# Editing a nanobody against archaeal MoaE

The target was the archaeal molybdenum cofactor biosynthesis protein MoaE.

Target sequence: MIRVTKNDFSVEEELRHLKNPSVGGIVTFVGVVRAESEERLVDSMEIEVYPEMAEKQLQIIRGEAIKKFSVEEILIVHRYGDLMVGDNIVLIAVSARHRDSAFDACRYVIDELKKRVPIWKKEHTPTGACWVEVGRPDEN

Starting nanobody, numbered sequentially along the chain: QVQLQESGGGLVQAGGSLRLSCAASGSDSSISFGTWYRQAPGKQREWVATMNSSDRKKYASSVEGRFTLSRDNAKNTVYLQMNSLKPEDTAVYYCNLDIDGEEYWGQGTQVTVSS

The two are predicted to dock like this:
């Protein structure tokens, strides 16, 4: 279940899609816009995406993680556009029979997303704007 | 009307390099996204790399570290520098440009990497 959208989302509502009698656990990662990055105040974040290709890459990553970790389902919702401090950026939720698989798959998905998906984040500060680089210490 | 001209393909030995070019004519507008795809015979078209209007880039894992996107705004051209080429890079390479919310496709250029 993959969605790339400008619209805000509810974590609680999205997690209802993962309910299933065979699920023993759900692991979630929620990325949010922080008020401070690299010792600077952050006013807002602009997220640019190539939407169709981002969805395709997320589907590939989801399929890899399901196969590699034998999890039941992976939900990914990623926002783009103009976001404010405290806004949700991304939800990754993994349902599985066993929690170890769910944690491993969730970690795999966020790490691969940051490397491979055509999504770029720009932070706006009082002194200007800068793009968030992959692997930066403050990166969510 | 916008037209794309792809060039720079050909035959190269494994370990060699090629530079693909994709020049847009017929538009005054800047490129929002510049993307390369490739398609090997009998396979689905695969994404290779994308560059946004601010020159931020993403690459498929199979080409990361070997391929580099760039552009020349004066020539309205996007480039794909392909280094350390492997036989599995053999494919027809397609340029896709997003200009003013419209997608344009090149006709494709053949890249053949011999072992």
């Amino acid at each position: 279940m993959i969605r790339v959208t400008k619209n805000d989302f509810s974590v609680e509502e999205e997690l209802r899609h993962l309910k299933n009698p065979s699920v023993g656990g759900i692991v979630t990662f929620v990325g949010v816009v922080r008020a401070e990055s690299e010792e600077r105040l952050v006013d807002s974040m602009e997220i640019e995406v190539y939407p169709e290709m981002a969805e395709k890459q997320l589907q590939i990553i989801r399929g890899e993680a399901i196969k590699k970790f034998s999890v039941e389902e992976i939900l990914i919702v990623h926002r783009y556009g103009d976001l404010m401090v405290g806004d949700n950026i991304v939800l990754i939720a993994v349902s599985a029979r066993h929690r170890d698989s769910a944690f491993d798959a969730c970690r795999y998905v966020i790490d691969e997303l940051k490397k491979r998906v055509p999504i770029w984040k720009k932070e706006h500060t009082p002194t200007g704007a800068c793009w968030v680089e992959v692997g930066r210490p403050d990166e969510n | 009307q916008v037209q794309l001209q792809e060039s720079g393909g050909g035959l190269v030995q494994a370990g060699g390099s090629l530079r693909l070019s994709c020049a847009a004519s017929g538009s005054d507008s800047s490129i929002s996204f510049g993307t390369w795809y490739r398609q090997a015979p009998g396979k689905q078209r695969e994404w290779v790399a994308t560059m946004n209007s601010s020159d931020r880039k993403k690459y498929a894992s199979s080409v990361e570290g070997r391929f580099t996107l760039s552009r020349d705004n004066a020539k309205n051209t996007v480039y794909l520098q392909m280094n350390s080429l492997k036989p599995e890079d053999t494919a027809v390479y397609y340029c896709n440009l997003d200009i003013d919310g419209e997608e344009y496709w090149g006709q494709g250029t053949q890249v053949t990497v011999s072992s």

All structures and binding outcomes here were computed, and none was measured.

## Trial 1: p.Asn96Arg

The first edit put a long, positive side chain at the nanobody's Asn96, in CDR3. The starting design, which served as the template, had no reliable pose, so Asn96 had no known partners. Predicted affinity stayed about the same, and the template was kept. The variant could not be placed confidently either.

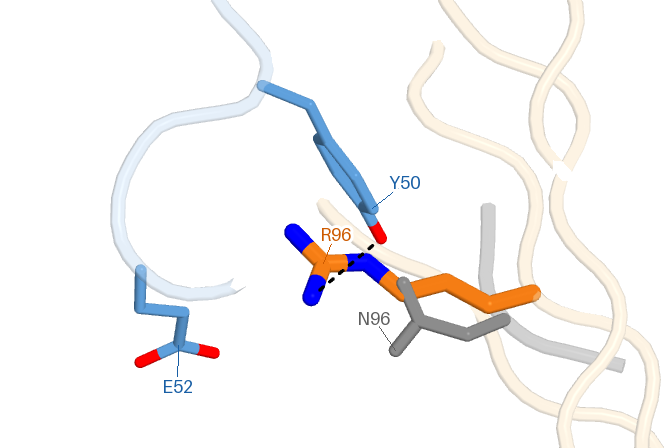
p.Asn96Arg with target Tyr50 and Glu52; close-ups show the old side chain in gray, the new one in orange and target residues in blue. In every panel, a dashed line is a polar contact in that particular model; only those that persist from model to model count as bonds in the text.

## Trial 2: p.Phe33Ser

Phe33 in CDR1, likewise without assignable contacts, became a small polar serine. This variant was predicted to bind worse and was dropped. Its pose remained uncertain, so losing a useful aromatic surface is only a possible explanation.

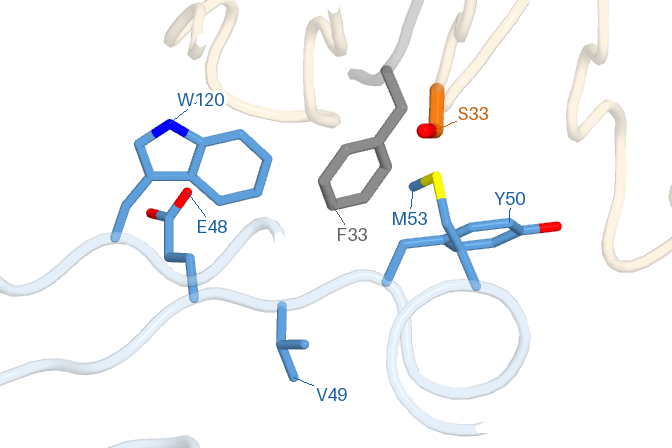
p.Phe33Ser with target Glu48, Tyr50, Met53 and Trp120.

## Trial 3: p.Asn52Phe

In CDR2, a hydrophobic ring replaced the amide of Asn52, whose partners were also unknown. The edit was computed to be unfavorable and was discarded. No dependable pose emerged to show why.

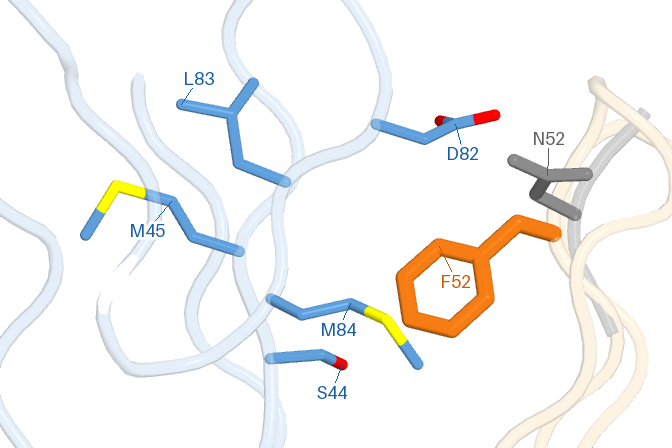
p.Asn52Phe, with the old binder laid onto the new pose, beside target Met45, Asp82 and Met84.

## Trial 4: p.Phe33Tyr

This edit added a hydroxyl to the ring of the nanobody's still unplaced Phe33. Predicted affinity increased greatly, and the variant became the template.

The nanobody now had a credible pose. Its Tyr33 hydrogen-bonded to the target's Glu48 and the backbone of Val49, while packing against the target's Tyr50 and Trp120. The hydroxyl probably anchored the ring at a spot that offers both aromatic surfaces and polar partners, only the first of which phenylalanine could use.

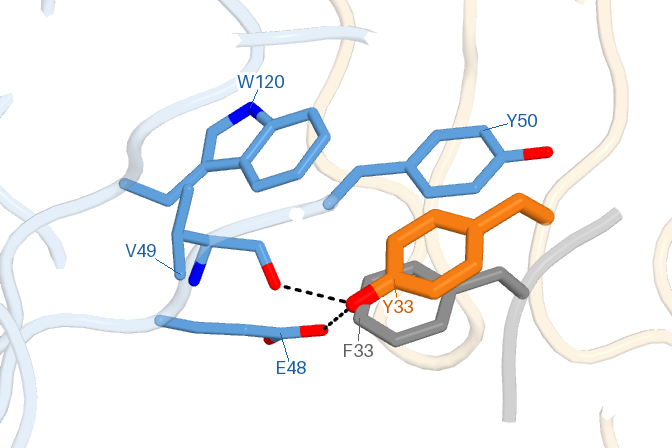
p.Phe33Tyr with target Glu48, Val49, Tyr50 and Trp120.

## Trial 5: p.Tyr33Pro

Proline replaced the Tyr33 that bonded to target Glu48 and Val49 and lay against Tyr50 and Trp120. The result was predicted to bind far worse, so tyrosine stayed. The pose became uncertain again. Proline offers neither an aromatic ring nor a hydroxyl, and it may also have distorted CDR1.

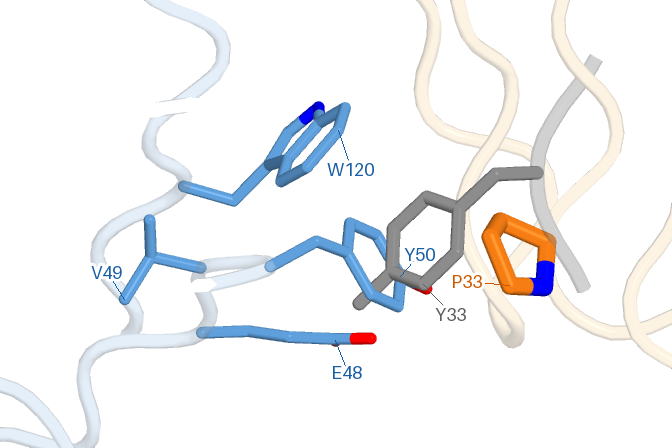
p.Tyr33Pro with target Glu48, Val49, Tyr50 and Trp120.

## Trial 6: p.Glu103Leu

Glu103 in CDR3 hydrogen-bonded to target Tyr50 but also sat near the like charge of target Glu52. Swapping it for leucine was computed to be unfavorable, and the template stood. Leu103 only grazed the target's Tyr50. The lost hydrogen bond was apparently worth more than any relief from charge repulsion.

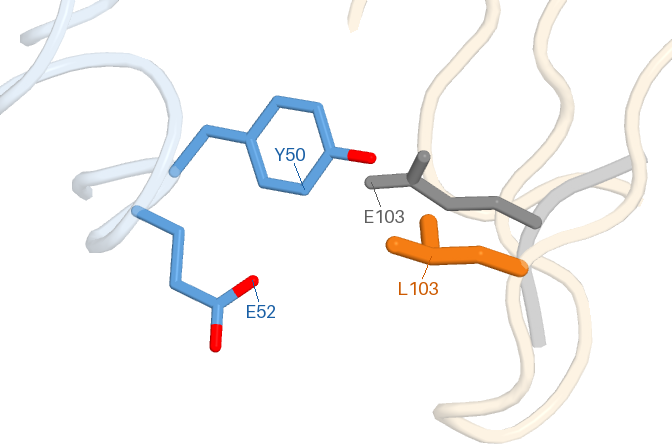
p.Glu103Leu with target Tyr50 and Glu52.

## Trial 7: p.Lys57Ala + p.Asp98Leu

Both edits removed a charge at the fringe of the interface. Lys57 in CDR2 had brushed target Trp120, and Asp98 in CDR3 had brushed target Tyr50. The pair was predicted to bind better, and both edits entered the template.

Ala57 and Leu98 made the same faint contacts, which left the gain unexplained. Uncharged side chains may be easier to accommodate beside these aromatic rings, but neither edit was tested alone.

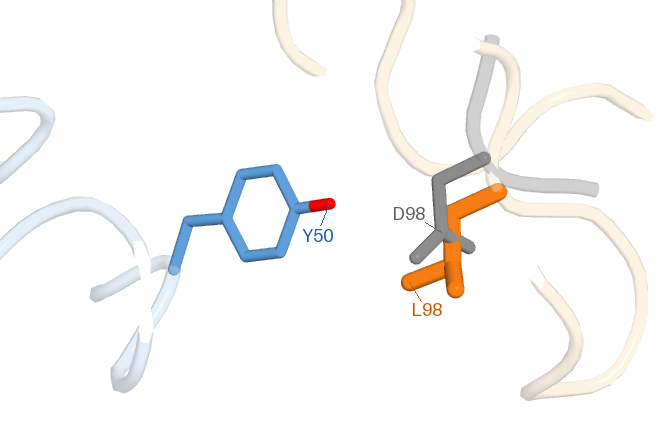
p.Asp98Leu with target Tyr50.

## Trial 8: p.Arg56Lys + p.Asn96Tyr

Arg56 in CDR2 lay against the target's Trp120 and Trp131 and formed a salt bridge with its Glu133. The nanobody's Asn96 made only glancing contact with target Tyr50. With lysine and tyrosine in their places, predicted affinity decreased sharply, and neither was kept.

Lys56 retained the tryptophan packing and made a backbone hydrogen bond to Trp120, but the salt bridge was gone. Tyr96 still hardly reached Tyr50. Elsewhere, nanobody Thr35 left target Met53, while nanobody Lys58 and Ser61 gained packing against target Pro118 and Arg116, respectively. Arginine's flat guanidinium group may suit the tryptophan patch better, though the bulk of Tyr96 could equally have shifted the fit.

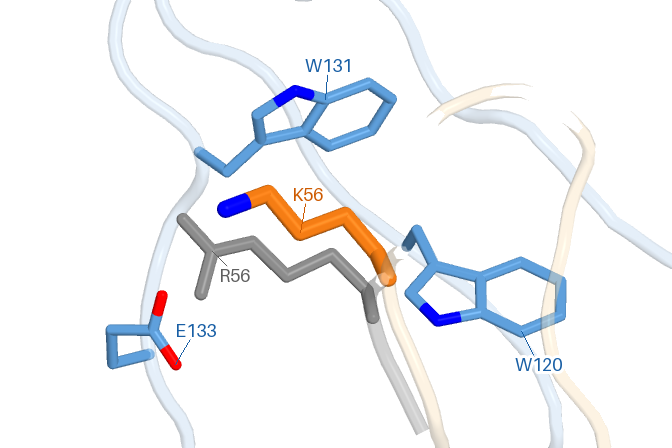
p.Arg56Lys with target Trp120, Trp131 and Glu133.

## Trial 9: p.Tyr33Leu + p.Lys58Thr

Nanobody Tyr33 held its place among target Glu48, Val49, Tyr50 and Trp120. Lys58 in CDR2 hydrogen-bonded to the backbones of target Lys114 and Ile119 and rested on Val117 and Trp120. Changing them to leucine and threonine was computed to be strongly unfavorable, and the template was retained.

No reliable pose survived. Leucine cannot reproduce tyrosine's hydrogen bonds, which makes it a likely cause, although the threonine's share is unknown.

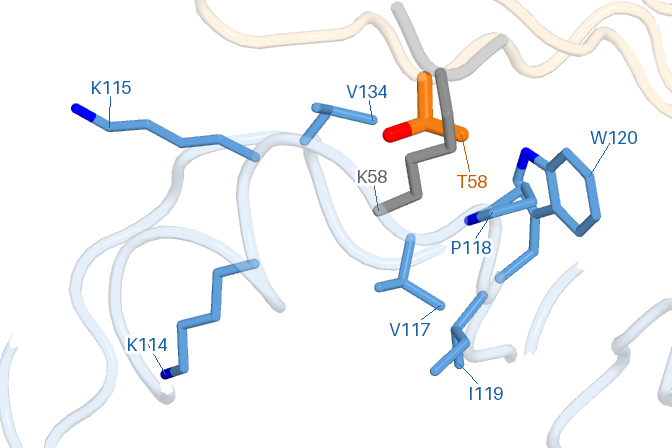
p.Lys58Thr with target Lys114, Val117, Ile119 and Trp120.

## Trial 10: p.Lys58Tyr + p.Leu98Glu

A rigid ring replaced nanobody Lys58, which reached the target backbone at Lys114 and Ile119. An acid replaced Leu98, which skimmed target Tyr50. This combination was predicted to bind much worse and was set aside.

The variant could not be placed with confidence. Tyrosine may have been too bulky at position 58, or glutamate may have been unwelcome beside the target's Tyr50 ring, and the trial could not separate the two.

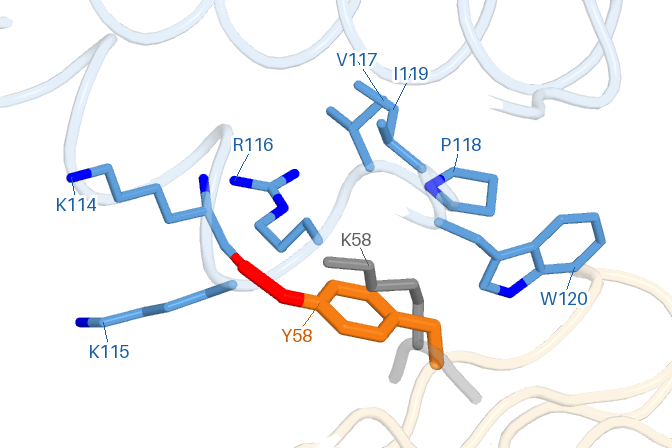
p.Lys58Tyr with target Lys114, Val117, Pro118, Ile119 and Trp120.

## Trial 11: p.Ser32Glu + p.Lys58Ala

Ser32 in CDR1, which had no consistent target contact, became glutamate. Alanine cut back nanobody Lys58, with its bonds to the backbones of target Lys114 and Ile119 and its packing on Val117 and Trp120. Predicted affinity increased, and both edits were carried into the template.

Glu32 found no steady partner either. Ala58 gave up the hydrogen bonds and nestled against target Pro118 and Trp120. The nanobody's Trp47 gained contact with Pro118, and its Thr50 with both Pro118 and Trp120. In exchange, nanobody Thr35, Trp47 and Thr50 lost packing against target Met53, Gln57 and Tyr50, respectively.

A small side chain at 58 plausibly let this face settle onto the proline and tryptophan, although an indirect contribution from Glu32 cannot be excluded.

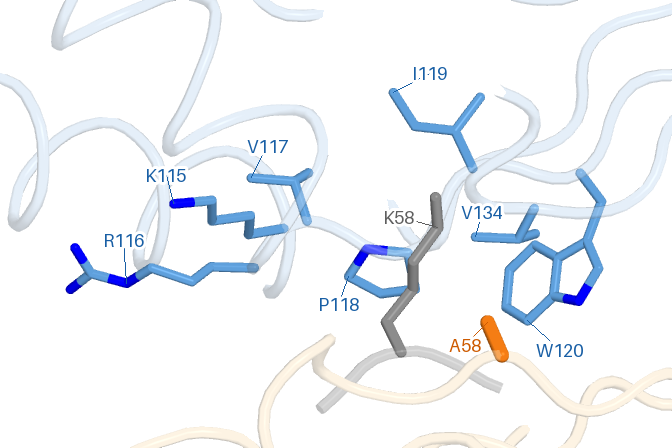
p.Lys58Ala with target Val117, Pro118, Ile119 and Trp120.

## Trial 12: p.Leu98Phe + p.Glu103Asp

In the template's CDR3, Leu98 now packed against target Tyr50, and Glu103 hydrogen-bonded to it. Enlarging the first and shortening the second gave a design that was predicted to bind worse, so both edits were dropped.

Phe98 kept the packing, Asp103 kept the hydrogen bond, and nanobody Asn96 gained its own bond to Tyr50. Asp103 lay near the negative charge of target Glu52, but glutamate had done so in an earlier template too, so the contacts gave no clear explanation.

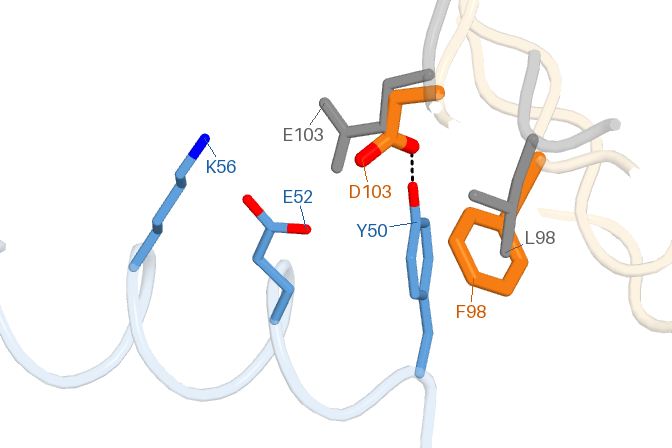
p.Leu98Phe + p.Glu103Asp with target Tyr50, Glu52 and Lys56.

## Trial 13: p.Thr50Gly + p.Tyr59Asn

Both CDR2 edits removed bulk. The nanobody's Thr50 sat against target Pro118 and Trp120, while its Tyr59 made slight contact with target Lys115. Predicted affinity decreased steeply, leaving the template in place.

The pose was no longer dependable. Glycine probably removed useful packing and loosened the backbone, though losing Tyr59 may also have unsettled the nanobody's own structure.

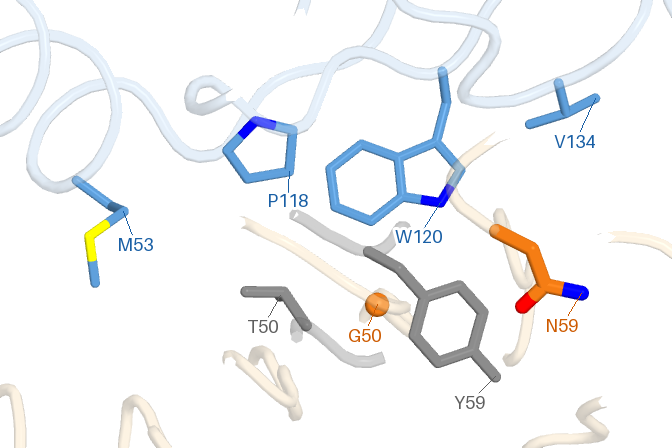
p.Thr50Gly + p.Tyr59Asn with target Met53, Pro118 and Trp120.

## Trial 14: p.Tyr33His + p.Asn52Leu

The nanobody's Tyr33 and Asn52 each hydrogen-bonded to target Glu48 and packed against it and Trp120. Tyr33 also engaged target Val49 and Tyr50. Substituting histidine and leucine was computed to be highly unfavorable, and neither was adopted.

The model gave no trustworthy pose. Histidine has a shorter reach than tyrosine and leucine has no polar group, so together they probably left Glu48 without its partners.

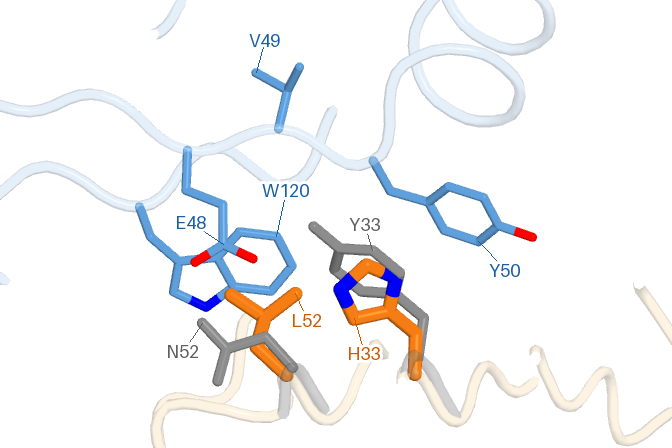
p.Tyr33His + p.Asn52Leu, with the variant laid onto the earlier design's pose, beside target Glu48, Val49, Tyr50 and Trp120.

## Trial 15: p.Thr35Ile + p.Arg56Phe

Thr35 in CDR1 lightly touched target Tyr50 and Met53. Nanobody Arg56 made a backbone hydrogen bond to target Trp120 and lay against Trp131. With isoleucine and phenylalanine at these positions, the design was predicted to bind far worse and was not kept.

Ile35 packed more fully against Tyr50 and Met53. Phe56 still met Trp131, but the backbone bond disappeared. Arginine's charge and shape may matter here, or the larger Ile35 may have nudged the nanobody out of register.

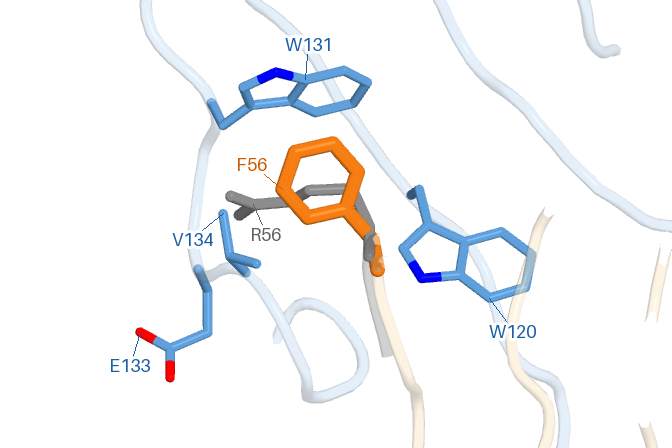
p.Arg56Phe with target Trp120, Trp131, Glu133 and Val134.

## The final design

The best design came from trial 11 and carried p.Ser32Glu + p.Phe33Tyr + p.Lys57Ala + p.Lys58Ala + p.Asp98Leu. It was predicted to bind far better than the start, with moderate confidence in the modelled interface.

Final sequence: QVQLQESGGGLVQAGGSLRLSCAASGSDSSIEYGTWYRQAPGKQREWVATMNSSDRAAYASSVEGRFTLSRDNAKNTVYLQMNSLKPEDTAVYYCNLLIDGEEYWGQGTQVTVSS

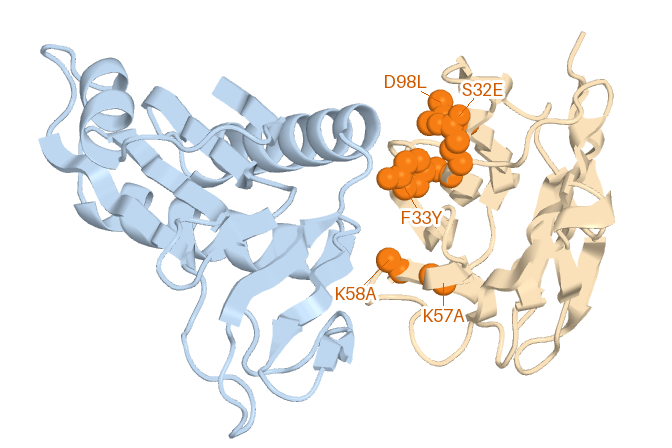
The final complex, with the target in pale blue, the binder in pale orange and the side chains that differ from the start as orange spheres.

## What this target wants from a binder

Above all, the predictions favored tyrosine at nanobody position 33, combining aromatic packing on target Tyr50 and Trp120 with hydrogen bonds to Glu48 and the Val49 backbone. The nanobody's polar Asn52 supported it at Glu48.

Against target Pro118 and Trp120, the favored design used compact side chains, Thr50 and Ala58, with its Arg56 lying on target Trp131. At target Tyr50, it used leucine at 98 for packing and glutamate at 103 for hydrogen bonding. Its framework residues, never edited, completed the interface: Tyr37 and Trp47 covered target Met53, Trp47 also met Arg116 through Pro118, and Ser61 bonded backbone to backbone with target Lys115.

The predictions argued most directly against replacing the nanobody's Tyr33 or putting leucine at 103. Replacing Arg56, removing the side chain at 50, or placing a large ring at 58 or an acid at 98 also looked risky, though that evidence came from paired edits. Extra contacts alone did not guarantee higher predicted affinity.